# Designing a minibinder for a Thermaceae cysteine peptidase family C39 domain-containing protein

Target sequence: MKAYRVDLEGLADYFRRGGLPVIGHVTKPQLHFLVIAGIVDPPGDGPAQVLLADPSWGRRIVPIEALVTEKGFSGVILLALPRSAAQMGRVRANQEAELSWALSRLRRLEALGGRWP

Starting binder: MKKLPPEEIKALFSEVVKSNSSSSGSKGVKDLSVSDDGDYLSISFRVKKKFKKQIEALFRFMAESDFELSPDDDGDDDFFIVRIDIDLEEDS

This is the structural model for those sequences.
Amino acid sequence: MKAYRVDLEGLADYFRRGGLPVIGHVTKPQLHFLVIAGIVDPPGDGPAQVLLADPSWGRRIVPIEALVTEKGFSGVILLALPRSAAQMGRVRANQEAELSWALSRLRRLEALGGRWP
Amino acid sequence: MKKLPPEEIKALFSEVVKSNSSSSGSKGVKDLSVSDDGDYLSISFRVKKKFKKQIEALFRFMAESDFELSPDDDGDDDFFIVRIDIDLEEDS
Repeated sequence: MKAYRVDLEGLADYFRRGGLPVIGHVTKPQLHFLVIAGIVDPPGDGPAQVLLADPSWGRRIVPIEALVTEKGFSGVILLALPRSAAQMGRVRANQEAELSWALSRLRRLEALGGRWP
Repeated sequence: MKKLPPEEIKALFSEVVKSNSSSSGSKGVKDLSVSDDGDYLSISFRVKKKFKKQIEALFRFMAESDFELSPDDDGDDDFFIVRIDIDLEEDS
């Protein structure tokens, strides 16, 4: 894997350009790592959302700013590049399935009233 | 995105090891260790098998060539071992 530093704008741009999932370094409640699987834009003018896979908390959909405010994202990511087209295809298919699930959940919340906390 | 220099990578994982050295399996992860072989920083840790599905779900987003899942051969029947290699060299 390769280690990079990125701000939230850079991370959002990475995913919007079709970037693969990354491991993010976070500091809250303690120093650990989680997967940042991708970004989804909810309907309307709500903040961009990121899909997280945390070994302690499972799948979470949070506003991208919550990476910093709730998780203490340090700006460090780990990127694993696929070494074959078959591996790329599997990683991409998994990402697309999870982002589709996240978007469907966000659309359902809008249909039920569109209220955000 | 800016590539991290090797010293920053080592410092980052040294702090993660320190932070996790007092945590004994309560979150399903223990024995986090870091080894420097010059070209790679190799990170290993044990994970409780009851969290296997959650960990496998995390790693299905990752390139499989950069990590390894193996049984814990030291007789701890509730754990498996995860190993990850971090590149220390700058890309040419």

All structures and binding effects described here come from computation, not from experiment.

## Lys2→Thr/Asp85→Ile

Problem: How does the starting binder respond to Lys2→Thr in its opening loop and Asp85→Ile in strand 4?

Solution: The result is a predicted gain, and this mutant becomes the reference, the design to beat. Binder positions 2 and 85 keep their backbone hydrogen bonds to target Arg5 and Met1, respectively. Removing a positive charge near target Arg5 may help, as may isoleucine's preference for strands, but the two effects cannot be separated.

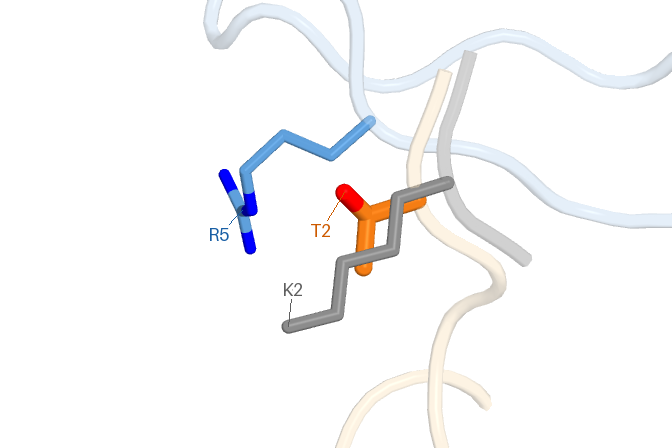
Lys2→Thr beside target Arg5, with the old side chain gray, the new one orange and target residues blue. Each close-up shows one of several predicted models, with close polar atoms joined by dashes; the description keeps to bonds found in a majority of the models.

## Val16→Ala

Problem: What does Val16→Ala do in the binder's first helix?

Solution: It brings a predicted loss. Valine rests against target Leu31 and Phe33, while alanine makes no lasting contact. Binder Asn20 also loses its hydrogen bond to the backbone of target Leu31. This greasy patch probably needs more than a methyl group to cover it.

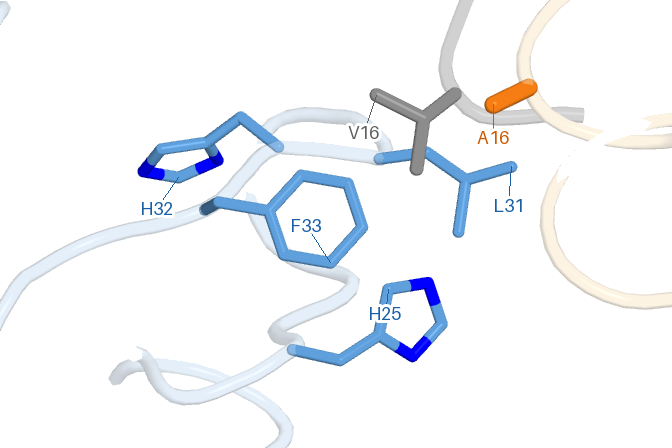
Val16→Ala with target His25, Leu31, His32 and Phe33.

## Phe61→Gly/Ala63→Phe

Problem: Can Phe61→Gly/Ala63→Phe, which moves an aromatic ring along the loop after helix 2, improve the binder?

Solution: No, the predicted loss is large. Binder Phe61 covers target Pro21 and Val35, whereas glycine only grazes target Gln87 and Val91. Position 63 trades target Pro82 for Met1, Ile23 and Ala80. The new ring apparently cannot replace the old one, though either swap could be costly.

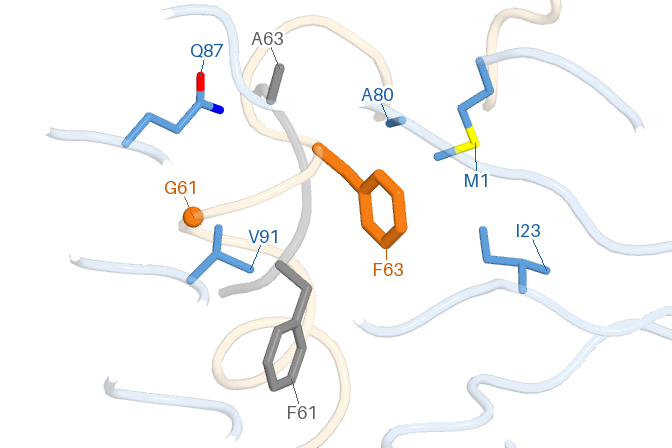
Phe61→Gly/Ala63→Phe with target Met1, Ile23, Ala80, Gln87 and Val91, the old binder overlaid on the new pose.

## Asn20→Met/Asp91→Pro

Problem: What follows from Asn20→Met in helix 1 and Asp91→Pro in the binder's tail?

Solution: A predicted loss follows. Binder Asn20 hydrogen-bonds to target Gln30 and the Leu31 backbone, and binder Asp91 forms a salt bridge with target Lys2. Neither nonpolar replacement stays in contact. Binder Glu89 takes over the bridge, but that seems too little compensation.

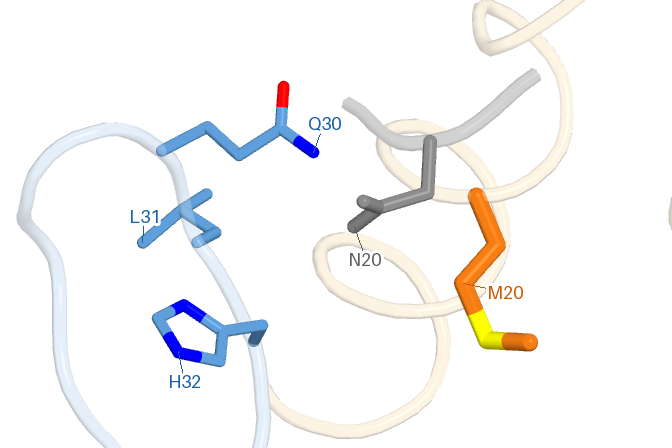
Asn20→Met with target Gln30, Leu31 and His32.

## Val16→Ala/Phe61→Trp

Problem: How does the binder fare when Val16→Ala is paired with the loop swap Phe61→Trp?

Solution: This mutant shows a large predicted loss. Binder Ala16 reaches target Leu31 but not Phe33, and binder Trp61 keeps target Pro21 but gives up Val35. Since Val16→Ala alone costs less, tryptophan probably adds to the damage, perhaps because its double ring fits poorly.

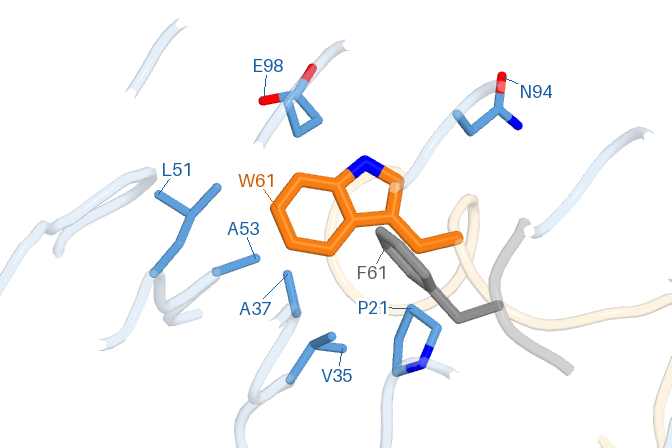
Phe61→Trp with target Pro21, Val35, Ala37, Ala53, Asn94 and Glu98.

## Glu8→Ile/Leu12→Lys/Glu15→Leu/Asp87→Gly

Problem: What happens with Glu8→Ile/Leu12→Lys/Glu15→Leu in helix 1, plus Asp87→Gly in strand 4?

Solution: There is a large predicted loss, and the binder's placement is too uncertain to read new contacts. In the reference, Glu8 pairs with target Arg5, Leu12 nestles among target His25, Phe33 and Val76, Glu15 skims target Leu31, and Asp87 bonds backbone to backbone with target Met1. Losing the salt bridge, charging a largely nonpolar site and loosening the strand are all plausible causes.

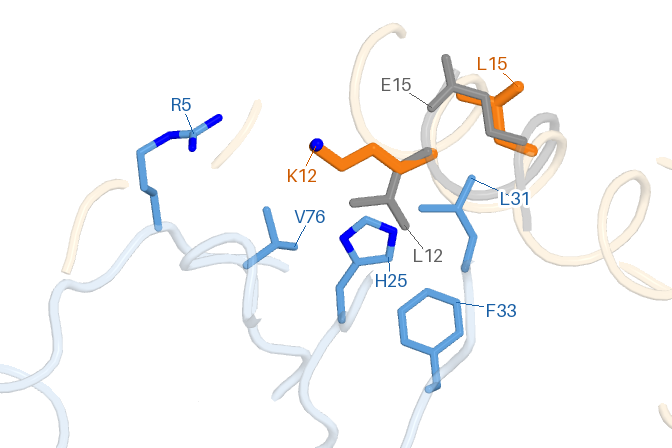
Leu12→Lys/Glu15→Leu with target Arg5, His25, Leu31, Phe33 and Val76.

## Phe61→Tyr

Problem: Does adding a hydroxyl to the binder's loop ring, through Phe61→Tyr, matter?

Solution: Yes, it yields a predicted gain and a new reference. The ring stays on target Val35, leaves Pro21 and reaches Ala37, Ala53 and Glu98. Tyrosine likely suits a nonpolar surface with a polar rim, where its hydroxyl can hydrogen-bond to target Glu98.

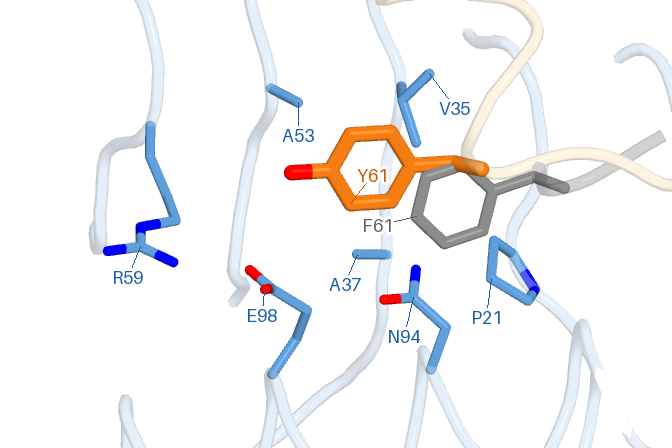
Phe61→Tyr with target Pro21, Val35, Ala37, Ala53 and Glu98.

## Met1→Trp/Glu15→His/Gln54→Tyr/Ser65→Val

Problem: What comes of Met1→Trp/Glu15→His/Gln54→Tyr/Ser65→Val, spread across the binder's tip, two helices and a loop?

Solution: The four swaps produce a large predicted loss. Trp1 meets the same target residues as methionine (Tyr4, Val6, Tyr14 and Ile77), His15 still only brushes target Leu31, and Tyr54 adds target Ser56 to Pro55. Val65 lacks serine's hydrogen bonds with target Leu81 and Arg83, and binder Leu58 leaves target Val35 and Pro55. These lost contacts may matter, but no single swap can be blamed.

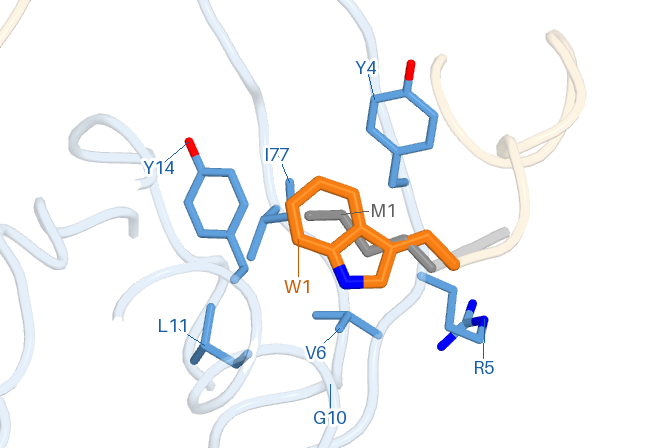
Met1→Trp with target Tyr4, Val6, Tyr14 and Ile77.

## Ser19→Trp/Met62→Val

Problem: How do Ser19→Trp in helix 1 and Met62→Val in the loop after helix 2 affect the binder?

Solution: Together they cause a large predicted loss. Position 19, already on target Leu31, now touches Gln30 too. Position 62 keeps target Ala80 but exchanges Pro21, Val22 and Ile23 for Met1. Tryptophan's bulk or valine's branching could be awkward here; the contacts do not settle which.

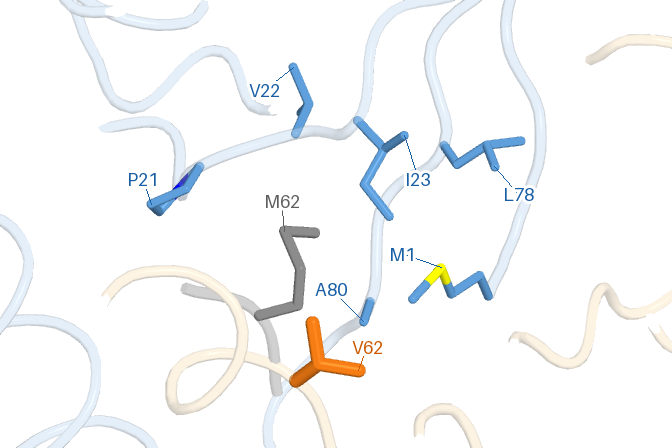
Met62→Val with target Met1, Pro21, Val22, Ile23 and Ala80.

## Glu15→Gly/Ala57→Met/Ser65→Glu/Asp87→Ser

Problem: What is the effect of Glu15→Gly/Ala57→Met in the binder's helices, with Ser65→Glu/Asp87→Ser in a loop and strand 4?

Solution: A predicted gain makes this mutant the reference. Where Ala57 had no stable contact, Met57 lies across target Ala53, Asp54 and Pro55. Glu65 gives up serine's bond to target Leu81 but hydrogen-bonds to target Ser84 and the Arg83 backbone. Gly15 remains marginal, and Ser87 preserves the pairing with target Met1. Methionine's reach and an acid near arginine are both plausible benefits, though neither is isolated.

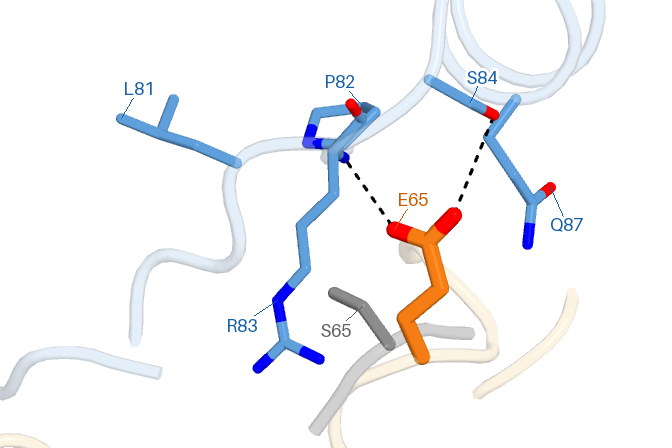
Ser65→Glu with target Leu81, Arg83, Ser84 and Gln87.

## Phe13→Leu/Tyr61→His

Problem: How does the binder take Phe13→Leu in helix 1 alongside the loop swap Tyr61→His?

Solution: Binding suffers a large predicted loss. Leu13 keeps target Phe33 but no longer reaches Leu78. His61 retains target Val35, touches Pro21 and hydrogen-bonds to Asn94, but loses Ala37, Ala53 and the bond to Glu98. Both replacements are smaller and may leave nonpolar surface poorly covered.

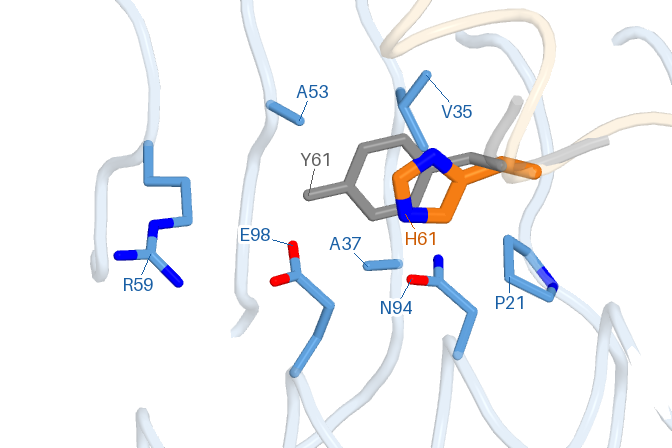
Tyr61→His with target Pro21, Val35, Ala37, Ala53, Asn94 and Glu98.

## Lys3→Leu

Problem: Does Lys3→Leu in the binder's opening loop make a difference?

Solution: Predicted binding is essentially unchanged, so the reference stays. Lysine lies against target Tyr4, near the like-charged target Lys2; leucine touches both without that repulsion. However, binder Asp91 loses its salt bridge to target Lys2, and the effects may cancel.

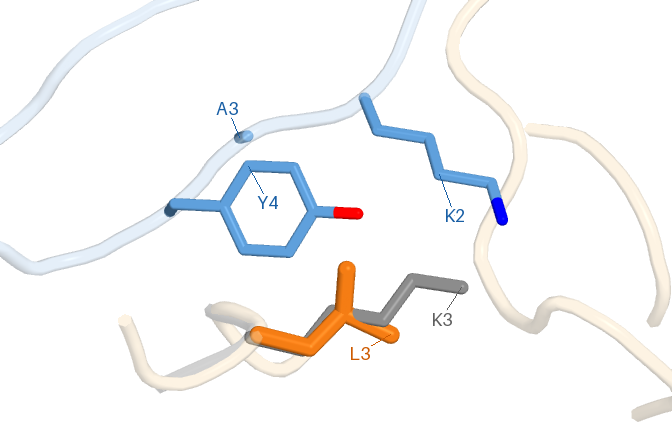
Lys3→Leu with target Lys2, Ala3 and Tyr4.

## Ala63→Ile/Glu89→Arg

Problem: What do the binder loop swaps Ala63→Ile/Glu89→Arg achieve?

Solution: They give a predicted loss. Position 63 extends from target Pro82 to Ala80 and Leu81, but binder Met62 slips off target Pro21 and Val22, and binder Glu65 loses its bond to the target Arg83 backbone. Position 89 only grazes target Lys2 either way. Isoleucine may be displacing its neighbors.

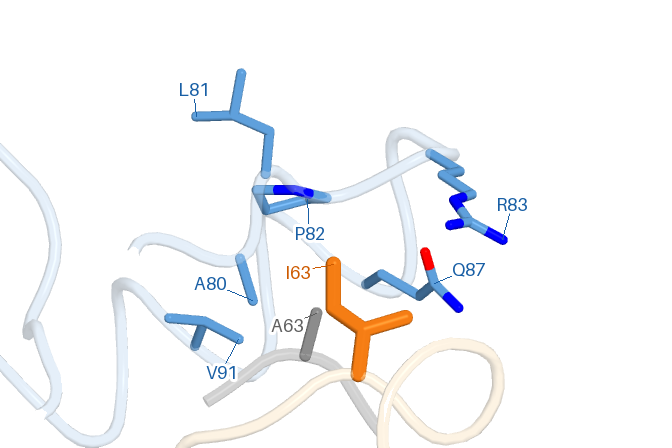
Ala63→Ile with target Ala80, Leu81, Pro82 and Arg83.

## Lys27→Arg

Problem: What does Lys27→Arg change in the loop after the binder's first helix?

Solution: The prediction hardly moves, and the swap is not kept. Lysine only skims target Gln30, and arginine finds no lasting partner. A charge-preserving swap at the fringe probably has little to alter.

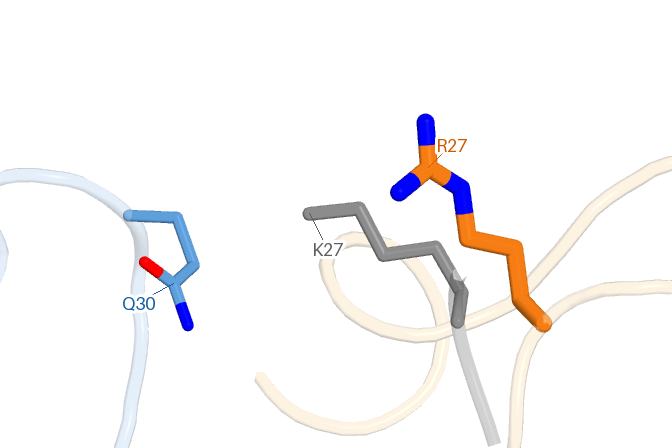
Lys27→Arg near target Gln30.

## Gln54→Leu

Problem: How does Gln54→Leu in the binder's second helix compare with the reference?

Solution: It registers a predicted loss. Both side chains lean on target Pro55, so the local contact does not explain it. Farther away, binder Tyr61 leaves target Ala37, and binder Glu65 loses its hydrogen bonds to target Arg83 and Ser84, suggesting a shift in pose.

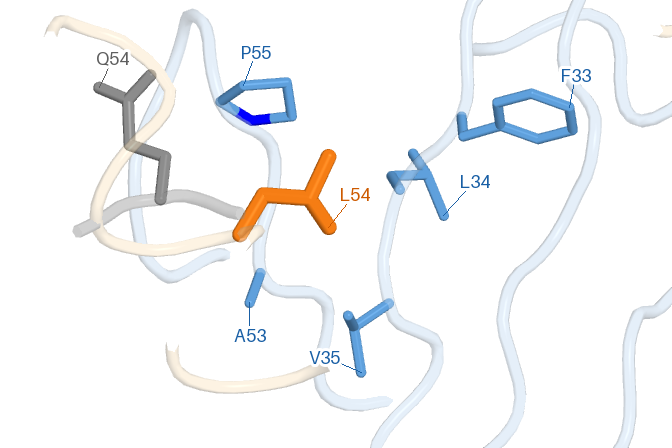
Gln54→Leu with target Phe33, Val35, Ala53 and Pro55, the old binder overlaid on the new pose.

## Leu12→Ile/Glu89→Arg

Problem: What results from Leu12→Ile in helix 1 together with Glu89→Arg in the binder's tail?

Solution: There is neither a predicted gain nor a loss, and the reference stands. Isoleucine meets target His25, Phe33 and Val76 just as leucine does, and position 89 stays at the edge of target Lys2. Arg89 appears tolerated, which points to Ile63 as the likelier cost in the earlier pair.

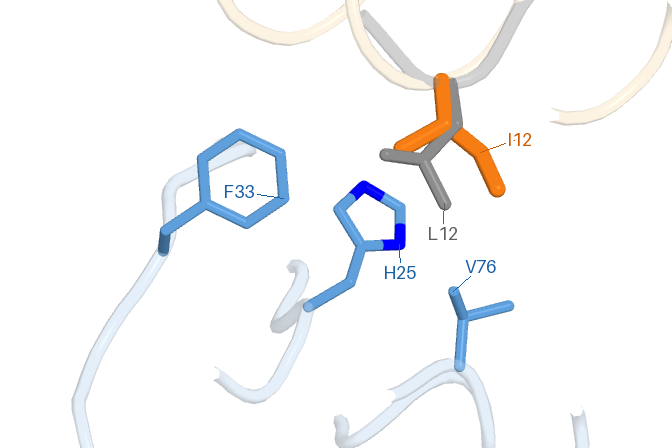
Leu12→Ile with target His25, Phe33 and Val76.

## Leu12→Ile/Met62→Ala

Problem: What happens to the binder when Leu12→Ile accompanies the loop swap Met62→Ala?

Solution: This pair delivers a predicted gain and becomes the reference. Ile12 keeps leucine's contacts. Ala62 abandons target Pro21, Val22 and Ile23, only brushing Met1, Ala80 and Gln87. Meanwhile, binder Leu58 reaches target Phe33, binder Arg60 bridges to target Glu98, and binder Tyr61 trades target Ala37, Ala53 and Glu98 for Pro21. Since Ile12 looked neutral alongside Arg89, alanine is the likelier cause, perhaps by letting the loop resettle.

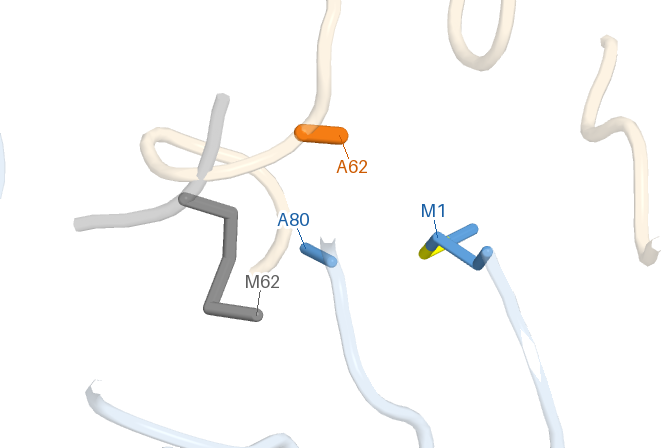
Met62→Ala with target Met1 and Ala80, the old binder overlaid on the new pose.

## The resulting design

The best design carries Lys2→Thr/Leu12→Ile/Glu15→Gly/Ala57→Met/Phe61→Tyr/Met62→Ala/Ser65→Glu/Asp85→Ile/Asp87→Ser. It shows a large predicted gain over the start, with a confidently modelled interface.

Final binder: MTKLPPEEIKAIFSGVVKSNSSSSGSKGVKDLSVSDDGDYLSISFRVKKKFKKQIEMLFRYAAEEDFELSPDDDGDDDFFIVRIIISLEEDS

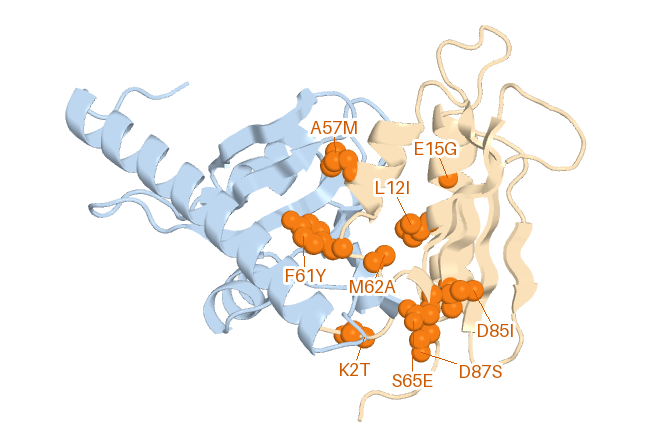
The whole final complex, with the target pale blue, the binder pale orange and side chains that differ from the start as orange spheres.

## What this target wants from a binder

The predictions favor backbone pairing with the target's first strand and the residues around it: binder positions 2 and 4 with target Arg5 and Ala3, and positions 85 and 87 with target Met1. Binder Met1 and Leu4 add nonpolar contacts nearby.

Around target Phe33, they favor leucine or isoleucine at binder position 12, phenylalanine at 13 and valine at 16. Binder Met57 and Leu58 cover target Pro55, and tyrosine is the preferred ring at 61, against target Val35.

Polar partners line the edges of the favored model. Binder Asn20 hydrogen-bonds to target Gln30 and Leu31, while binder Glu8, Arg60, Asp66 and Asp91 pair with target Arg5, Glu98, Arg83 and Lys2, respectively.

The predictions favor alanine at binder positions 62 and 63, and disfavor alanine at 16 and leucine at 54. On weaker evidence from combined swaps, they also discourage lysine at 12, glycine, histidine or tryptophan at 61, and nonpolar replacements for the edge hydrogen bonds.